# Reading a nanobody interface on an NTF2-family protein, one change at a time

We begin with an arginine. It sits on a helix of the target, long and positively charged, beside a loop where an alanine and a proline lie side by side. A binder here has to deal with charge and grease at once.

The target was a nuclear transport factor 2 family protein from Streptomyces, possibly one domain of a longer chain. The binder was a nanobody, a single antibody domain that makes contact mainly through three loops, CDR1 to CDR3. Structures and outcomes alike, whether better, worse or level, were computed, not measured.

Target sequence: MSDAVLPDWFAHALEGFTAGDMERFVKIYHPDAVHEFPIGPAPAPERLEGREAIGEYLKSVPERGKFDAIDVLSVRDMGSNPQAEGELVIEAQGRGAFHDGTPFETRYVWFVKHQDRQVRNFREYVTLRLSELPD

Starting binder sequence: EVQLVESGGGVVQPGGSLRLSCVASRISSSLKLVAWYRQTPGNQRDWLATIYPGDTTAYADSVKGRFTVSRDNAKNTVYLQMNSLRPEDTALYYCRDEVRGYWGQGTLVTVSS

The predicted pose of the binder on its target:
Amino acid sequence: MSDAVLPDWFAHALEGFTAGDMERFVKIYHPDAVHEFPIGPAPAPERLEGREAIGEYLKSVPERGKFDAIDVLSVRDMGSNPQAEGELVIEAQGRGAFHDGTPFETRYVWFVKHQDRQVRNFREYVTLRLSELPD
Amino acid sequence: EVQLVESGGGVVQPGGSLRLSCVASRISSSLKLVAWYRQTPGNQRDWLATIYPGDTTAYADSVKGRFTVSRDNAKNTVYLQMNSLRPEDTALYYCRDEVRGYWGQGTLVTVSS
Repeated sequence: MSDAVLPDWFAHALEGFTAGDMERFVKIYHPDAVHEFPIGPAPAPERLEGREAIGEYLKSVPERGKFDAIDVLSVRDMGSNPQAEGELVIEAQGRGAFHDGTPFETRYVWFVKHQDRQVRNFREYVTLRLSELPD
Repeated sequence: EVQLVESGGGVVQPGGSLRLSCVASRISSSLKLVAWYRQTPGNQRDWLATIYPGDTTAYADSVKGRFTVSRDNAKNTVYLQMNSLRPEDTALYYCRDEVRGYWGQGTLVTVSS
């Protein structure tokens, strides 16, 4: 498999995440979409059903801290067709800080099923690391 | 490696209170991002509450207003204060270091009349 290019509609939405514009990211979900967190730090629910629930969760994220960057490390296209049914596997890395200034780093693997430029299923594996080390 | 140790479980009547504690077994970085979970037989562990760096907190709907998570940095301890306990709160309670992924062995809470 070779690396693919991140679709423009996804990339544009992802930029909203670091700009604090969560509505931009929420809008790419289909109304009946599902977002799953098989592995992730609390309070990530295991499963969110529907764009409304997904939006409520995503809009709560800035309450805890701020992302400074989300870098896409690789993109794999797992069988898209030109009629816009497809699946992407994306590796990404985030950096930011909690509101008290404590730095964090995140690492992601995303499995994104999409149709008609909308997300139908988003499966997110995420780990969190704090940059601060004890003396 | 590092073990988390929960304590403070026991038997209490409905309406009662308990305070659970979570400590790391070694002197290490502070317990900065800790969550509490509980588990009943035959079920997955349920998330209850999280304390973040800077002491921001989050709670599951089932425990909001009854449970409070807090931290004492001087003692490297995270607490779960459980008030207005109900029989359905009977479970094995765990803390987890959400950064390193370490679990404790659990402390049993039984709420019965």

Numbers simply count along each chain. The arginine is the target's R64, and the loop pair is A42 and P43. In the starting model, binder Y52 met all three. W47 also covered the loop pair, P53 lay on F98 and T102, L33 and V99 met the strand from L128 to L130, and K32 paired with E132.

Each step tested a change on the best design so far, which I'll call the reference. Try guessing each result before I give it.

## Step 1: Y to L at position 52

Y52, in CDR2, lay against the target's R64. Its side chain also hydrogen-bonded to R64 and to the backbone of A42. Leucine is greasy but has no ring and no hydroxyl.

Predicted affinity class for Y to L at position 52: compromised. The reference stayed as it was. The model gave no trustworthy placement for L52, so its contacts can't be read. The likely reason is that leucine could offer neither the hydrogen bonds nor a flat ring.

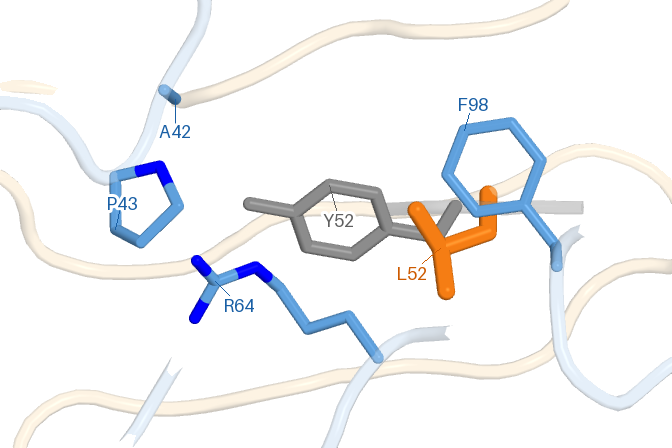
Y to L at position 52, with the old side chain in gray, the new one in orange and target residues A42, P43, R64 and F98 in blue. These views use one predicted model apiece and draw its polar contacts as dashes; the text counts only contacts that most of the models share.

## Step 2: G to N at position 54

G54 sits in the same loop, CDR2. It has no side chain, and its own backbone hydrogen-bonded to the target's D100. Asparagine adds a polar side chain at that spot.

The N54 variant's grip on the target was predicted to be far looser than before, and G54 was kept. No reliable pose came back. Perhaps there was little room for a side chain so close to the target.

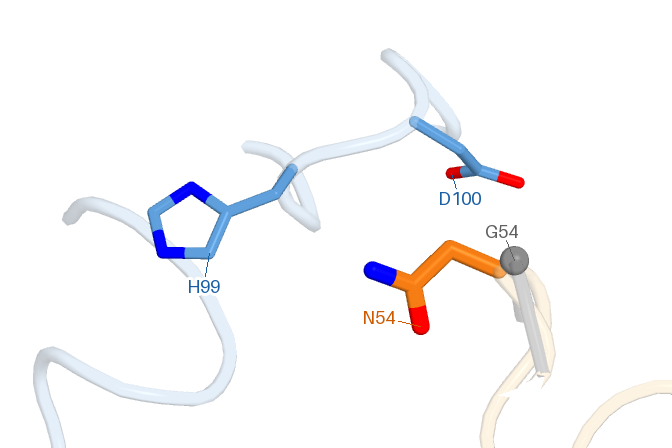
G to N at position 54, laid onto the earlier design's pose, with target residues H99 and D100.

## Step 3: S to D at position 29 and K to S at position 32

Two changes in CDR1 came together. S29 had no steady contact with the target. K32 lay on L130 and formed a salt bridge with E132, positive against negative.

With both changes engineered in, the target was predicted to find this binder a looser partner. Neither was carried forward. The contacts of D29 and S32 could not be placed with confidence. Losing the positive charge opposite E132 probably hurt, but the pair was never split, so D29 may share the blame.

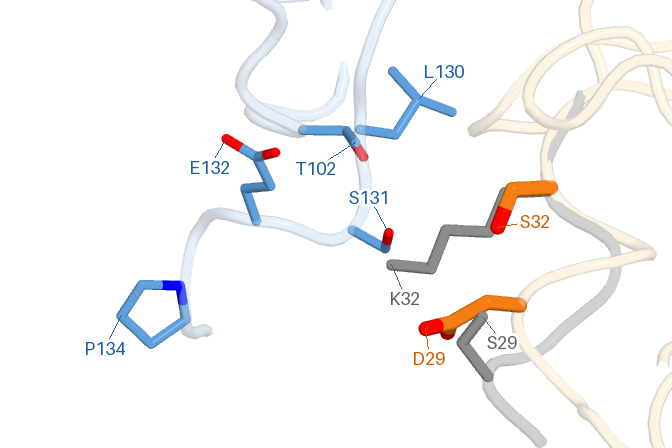
K to S at position 32 and S to D at position 29, with target residues T102, L130, S131, E132 and P134.

## Step 4: V to I at position 99

V99, in CDR3, rested on the target's R129 and L130. Isoleucine keeps the same branched, greasy character and is one carbon larger.

V to I at position 99 was predicted to be binding-neutral. With nothing gained, the reference kept its valine. I99 touched L128 and L130 in place of R129 and L130. One small greasy side chain had replaced another on a largely greasy strand, which may be why little changed.

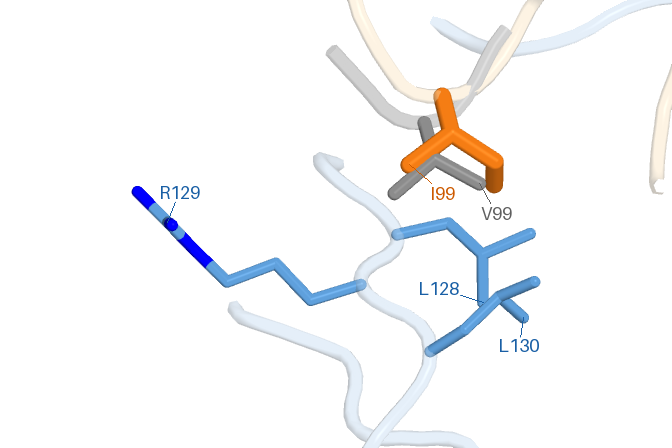
V to I at position 99, with target residues L128, R129 and L130.

## Step 5: E to R at position 98

Next door, the side chain of E98 hydrogen-bonded to the backbone of the target's A42. Arginine is also long and polar, but it carries the opposite charge.

Scored E to R at position 98. Predicted verdict: a large loss. E98 stayed. The model could not settle R98 into a dependable position. The reversed charge is a plausible culprit, though there were no new contacts to confirm it.

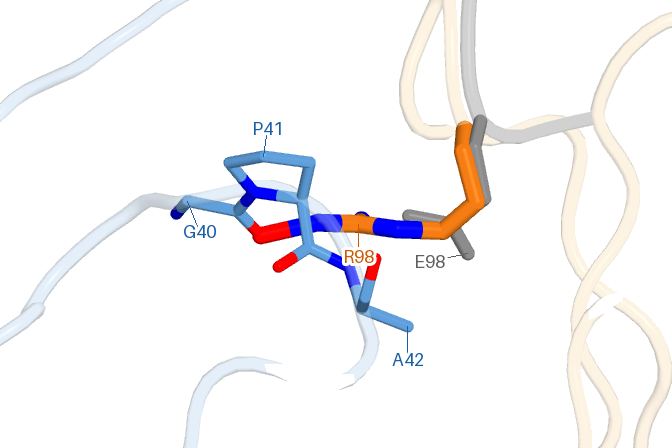
E to R at position 98, with target residues G40, P41 and A42.

## Step 6: P to D at position 53

P53, in CDR2, set its greasy ring against the target's F98 and T102. Aspartate is of modest size, but it is charged.

The D53 variant showed much poorer predicted binding, and the proline was retained. Here too the pose was too uncertain to read. A negative charge facing the aromatic ring of F98 would have been a poor exchange for a greasy surface.

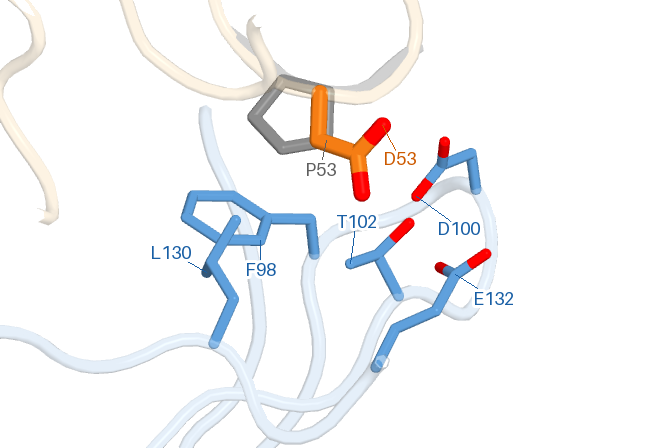
P to D at position 53, laid onto the earlier design's pose, with target residues F98, D100, T102, L130 and E132.

## Step 7: A to D at position 58 and V to I at position 99

This step paired a new change with one already seen. A58, in CDR2, only grazed the target's P43. V99 again lay on R129 and L130.

Predicted affinity class for the pair: compromised. The reference was left alone. Neither new residue had a dependable placement. Because V to I had been neutral by itself, suspicion falls on D58, whose charge suits a proline poorly. D58 was not tried alone, however.

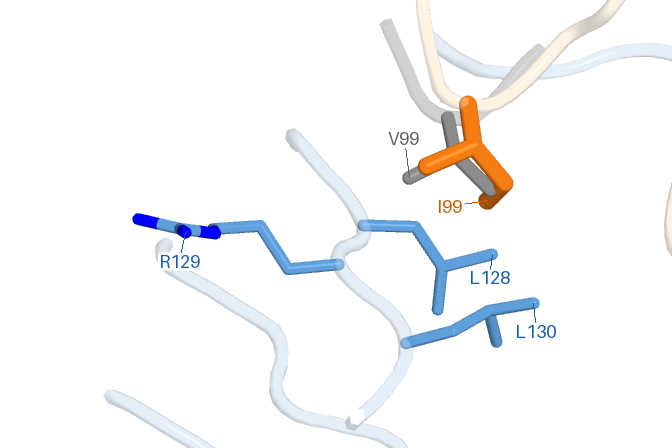
V to I at position 99, with target residues L128, R129 and L130.

## Step 8: G to P at position 54 and E to S at position 98

Two positions came back together. G54 supplied the backbone hydrogen bond to the target's D100, and the side chain of E98 supplied the one to the backbone of A42.

This double variant's grip was predicted to be far looser than before, so both original residues stayed. No confident contacts emerged for P54 or S98. Proline is bulkier than glycine, and serine is shorter than glutamate and uncharged. Either could have done the damage, and this step can't separate them.

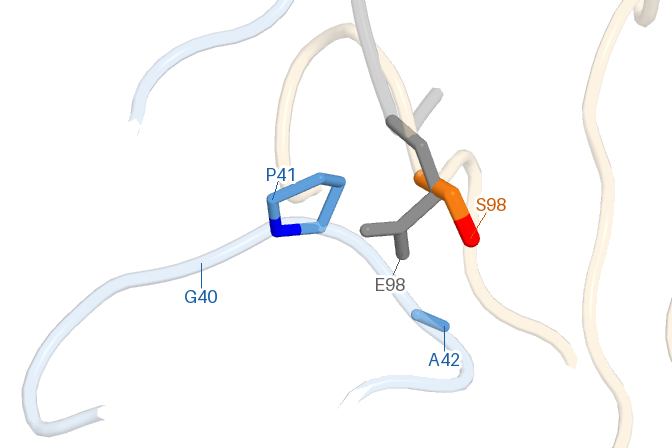
E to S at position 98, with target residues G40, P41 and A42.

## Step 9: L to E at position 33

L33, in CDR1, sat against the target's L128, one greasy side chain on another. Glutamate is similar in length but negatively charged.

With L to E at position 33 engineered in, the target was predicted to find the binder a much looser partner. The leucine remained. The model offered no firm pose for E33. Placing a charge against a leucine, where it has no partner, is the likely problem.

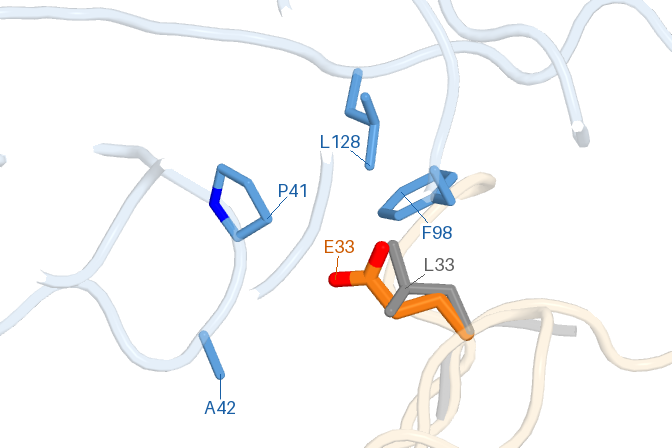
L to E at position 33, laid onto the earlier design's pose, with target residues P41, A42, F98 and L128.

## Step 10: T to V at position 56

T56, towards the end of CDR2, had no steady contact with the target. Valine is about the same size, with a methyl group in place of the hydroxyl.

T to V at position 56 was predicted to be a gain for binding, and V56 joined the reference. The new side chain only brushed the target's E63 and R64. Contacts that faint don't really explain the improvement, so I would leave the cause open.

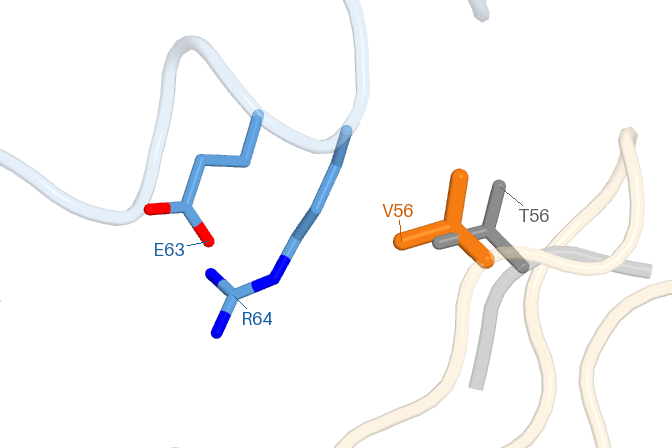
T to V at position 56, with target residues E63 and R64.

## Step 11: V to L at position 99

In the updated reference, V99 lay on the target's L130 and L133. Leucine is greasy too, slightly larger and branched further from the backbone.

Scored V to L at position 99. Predicted verdict: loss. V99 stayed in place. L99 touched L128, R129 and L130 but no longer L133. It had as many neighbours as before, if not more, so the contacts don't account for the result.

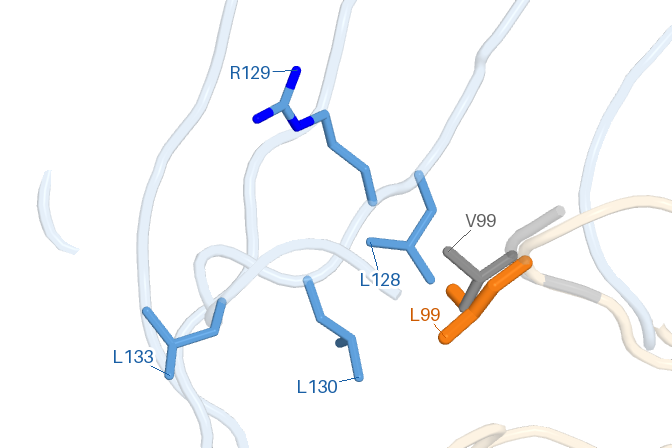
V to L at position 99, with target residues L128, R129, L130 and L133.

## Step 12: P to A at position 53

P53 still covered the target's F98 and T102. Alanine is uncharged, like proline, but much smaller and without the ring.

The A53 variant showed much poorer predicted binding, and the proline was kept again. Its pose was not reliable enough to interpret. Avoiding a charge was evidently not enough in the model. The lost greasy surface over F98 probably mattered.

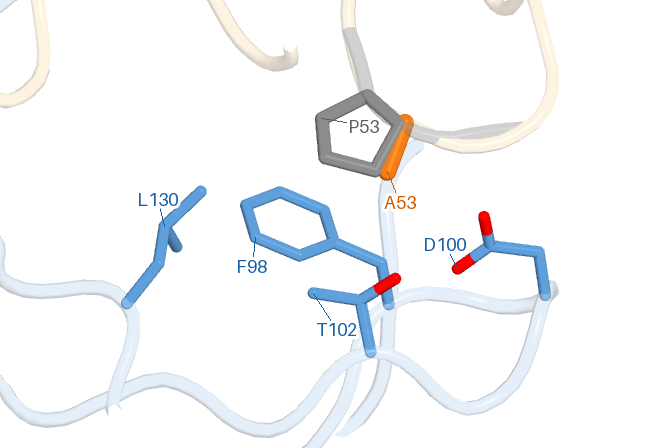
P to A at position 53, laid onto the earlier design's pose, with target residues F98, D100, T102 and L130.

## Step 13: R to I at position 100

R100, in CDR3, reached the tail end of the target. Its side chain hydrogen-bonded to the backbone of L133 and P134, and it lay against L133 and D135. Isoleucine is greasy and shorter.

Predicted affinity class for R to I at position 100: compromised. R100 was retained. I100 made no steady contact, and neighbouring V99 lost its touch on L133, while E98 picked up P41. Isoleucine's side chain cannot hydrogen-bond, which probably explains much of the loss.

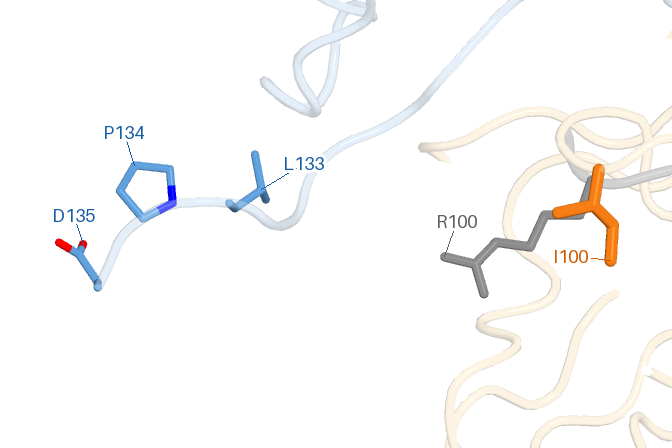
R to I at position 100, with target residues L133, P134 and D135.

## Step 14: T to I at position 50 and Y to F at position 52

Two CDR2 changes arrived together. T50 only grazed the target's A42 and P43. Y52 lay on P43 and R64, and its side chain hydrogen-bonded to R64 and to the backbone of A42. Phenylalanine keeps the ring but drops the hydroxyl.

The double variant's grip was predicted to be tighter than before, and both changes entered the reference. I50 now lay firmly on A42 and P43. F52 kept P43 and R64 but lost both hydrogen bonds. The extra greasy contact from I50 may have outweighed that loss, though the two changes were never scored apart.

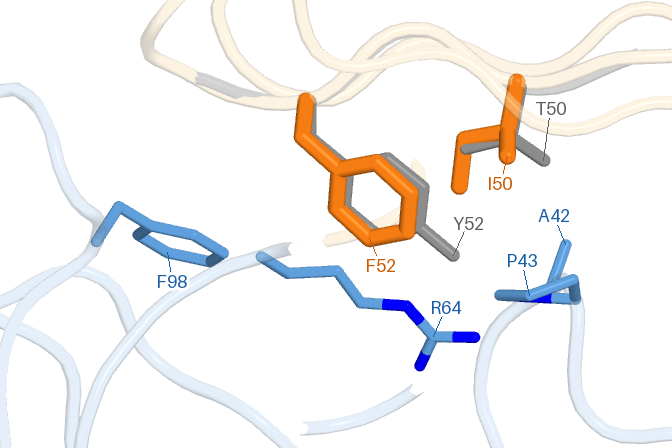
Y to F at position 52 and T to I at position 50, with target residues A42, P43, R64 and F98.

## Step 15: A to Y at position 58

In this reference A58 had no steady contact with the target. Tyrosine brings a large aromatic ring and a hydroxyl.

With A to Y at position 58 engineered in, the target was predicted to find the binder a tighter partner. Y58 was carried forward. It lay across P43, S60 and R64, and its side chain hydrogen-bonded to E63, R64 and the backbone of S60. A ring with a polar tip seems well suited to a patch that mixes proline with charged residues.

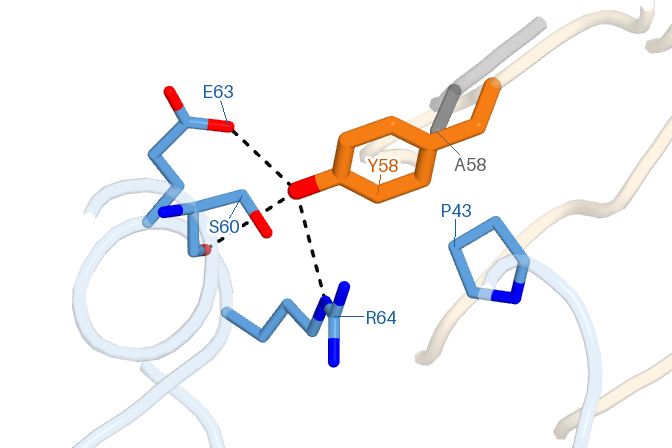
A to Y at position 58, with target residues P43, S60, E63 and R64.

## Step 16: F to Q at position 52

F52 now lay on the target's P43, R64 and F98. Glutamine is long and polar, able to hydrogen-bond but without a ring.

F to Q at position 52 was predicted to be a large loss for binding, and F52 stayed. Q52 kept R64 and F98 and gained a hydrogen bond to the backbone of R64, but it left P43. Y58 shifted as well, losing P43 and S60 while bonding to the backbone of E63. The new hydrogen bonds apparently did not repay the lost greasy contact.

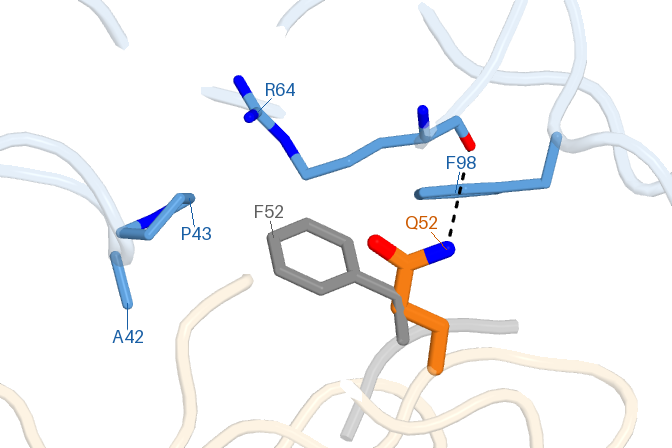
F to Q at position 52, with target residues A42, P43, R64 and F98.

## Step 17: F to V at position 52

The same phenylalanine, on the same three target residues, was changed once more. Valine is greasy, but small and ringless.

Scored F to V at position 52. Predicted verdict: a large loss. The reference kept F52. V52 had no pose worth reading. Valine probably covers too little of the surface that the ring had covered.

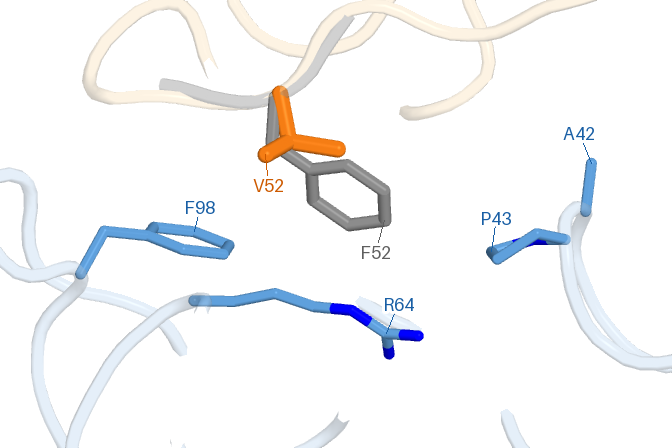
F to V at position 52, laid onto the earlier design's pose, with target residues A42, P43, R64 and F98.

## The design that came through

The overall best was the reference after step 15, carrying I50, F52, V56 and Y58. It was predicted to bind far better than the start, with moderate confidence in its modelled interface.

Final binder sequence: EVQLVESGGGVVQPGGSLRLSCVASRISSSLKLVAWYRQTPGNQRDWLAIIFPGDVTYYADSVKGRFTVSRDNAKNTVYLQMNSLRPEDTALYYCRDEVRGYWGQGTLVTVSS

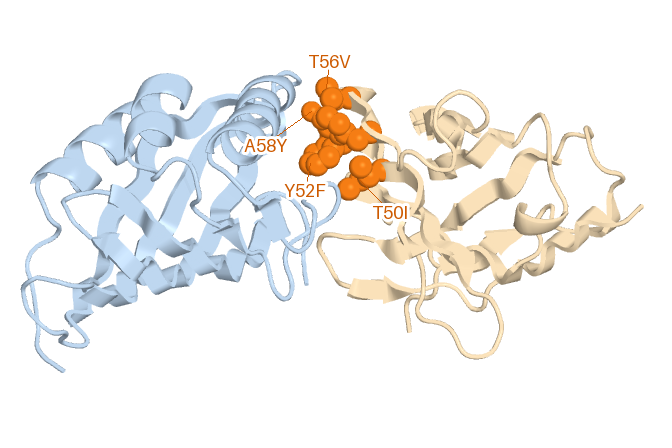
The whole final complex, with the target in pale blue, the binder in pale orange and the side chains that differ from the start as orange spheres.

## What this target wants from a binder

The predictions favored a CDR2 that is greasy and aromatic where it meets A42, P43 and R64. Position 52 wanted a ring: leucine, glutamine and valine all lost, while phenylalanine succeeded alongside I50. Position 58 favored tyrosine, which can cover P43 and still hydrogen-bond around E63 and R64. Aspartate there looked poor, though it was tested only in company.

Position 53 favored proline against F98 and T102, since both a charge and a smaller side chain lost heavily. Position 54 favored glycine, whose backbone meets D100. Asparagine failed alone, and proline failed in a pair.

In CDR1, position 33 called for a greasy residue against L128, not an acid. A positive charge at position 32 makes sense opposite E132, though its replacement was tested only with a second change. In CDR3, position 99 accepted valine or isoleucine more readily than leucine. Position 100 favored arginine, reaching the backbone of L133 and P134. Position 98 favored glutamate over arginine, while the case against serine is tangled with a change at 54.

Above all, the predictions advise against putting charge on the greasy contacts, or trading a well-placed ring for something smaller or more polar.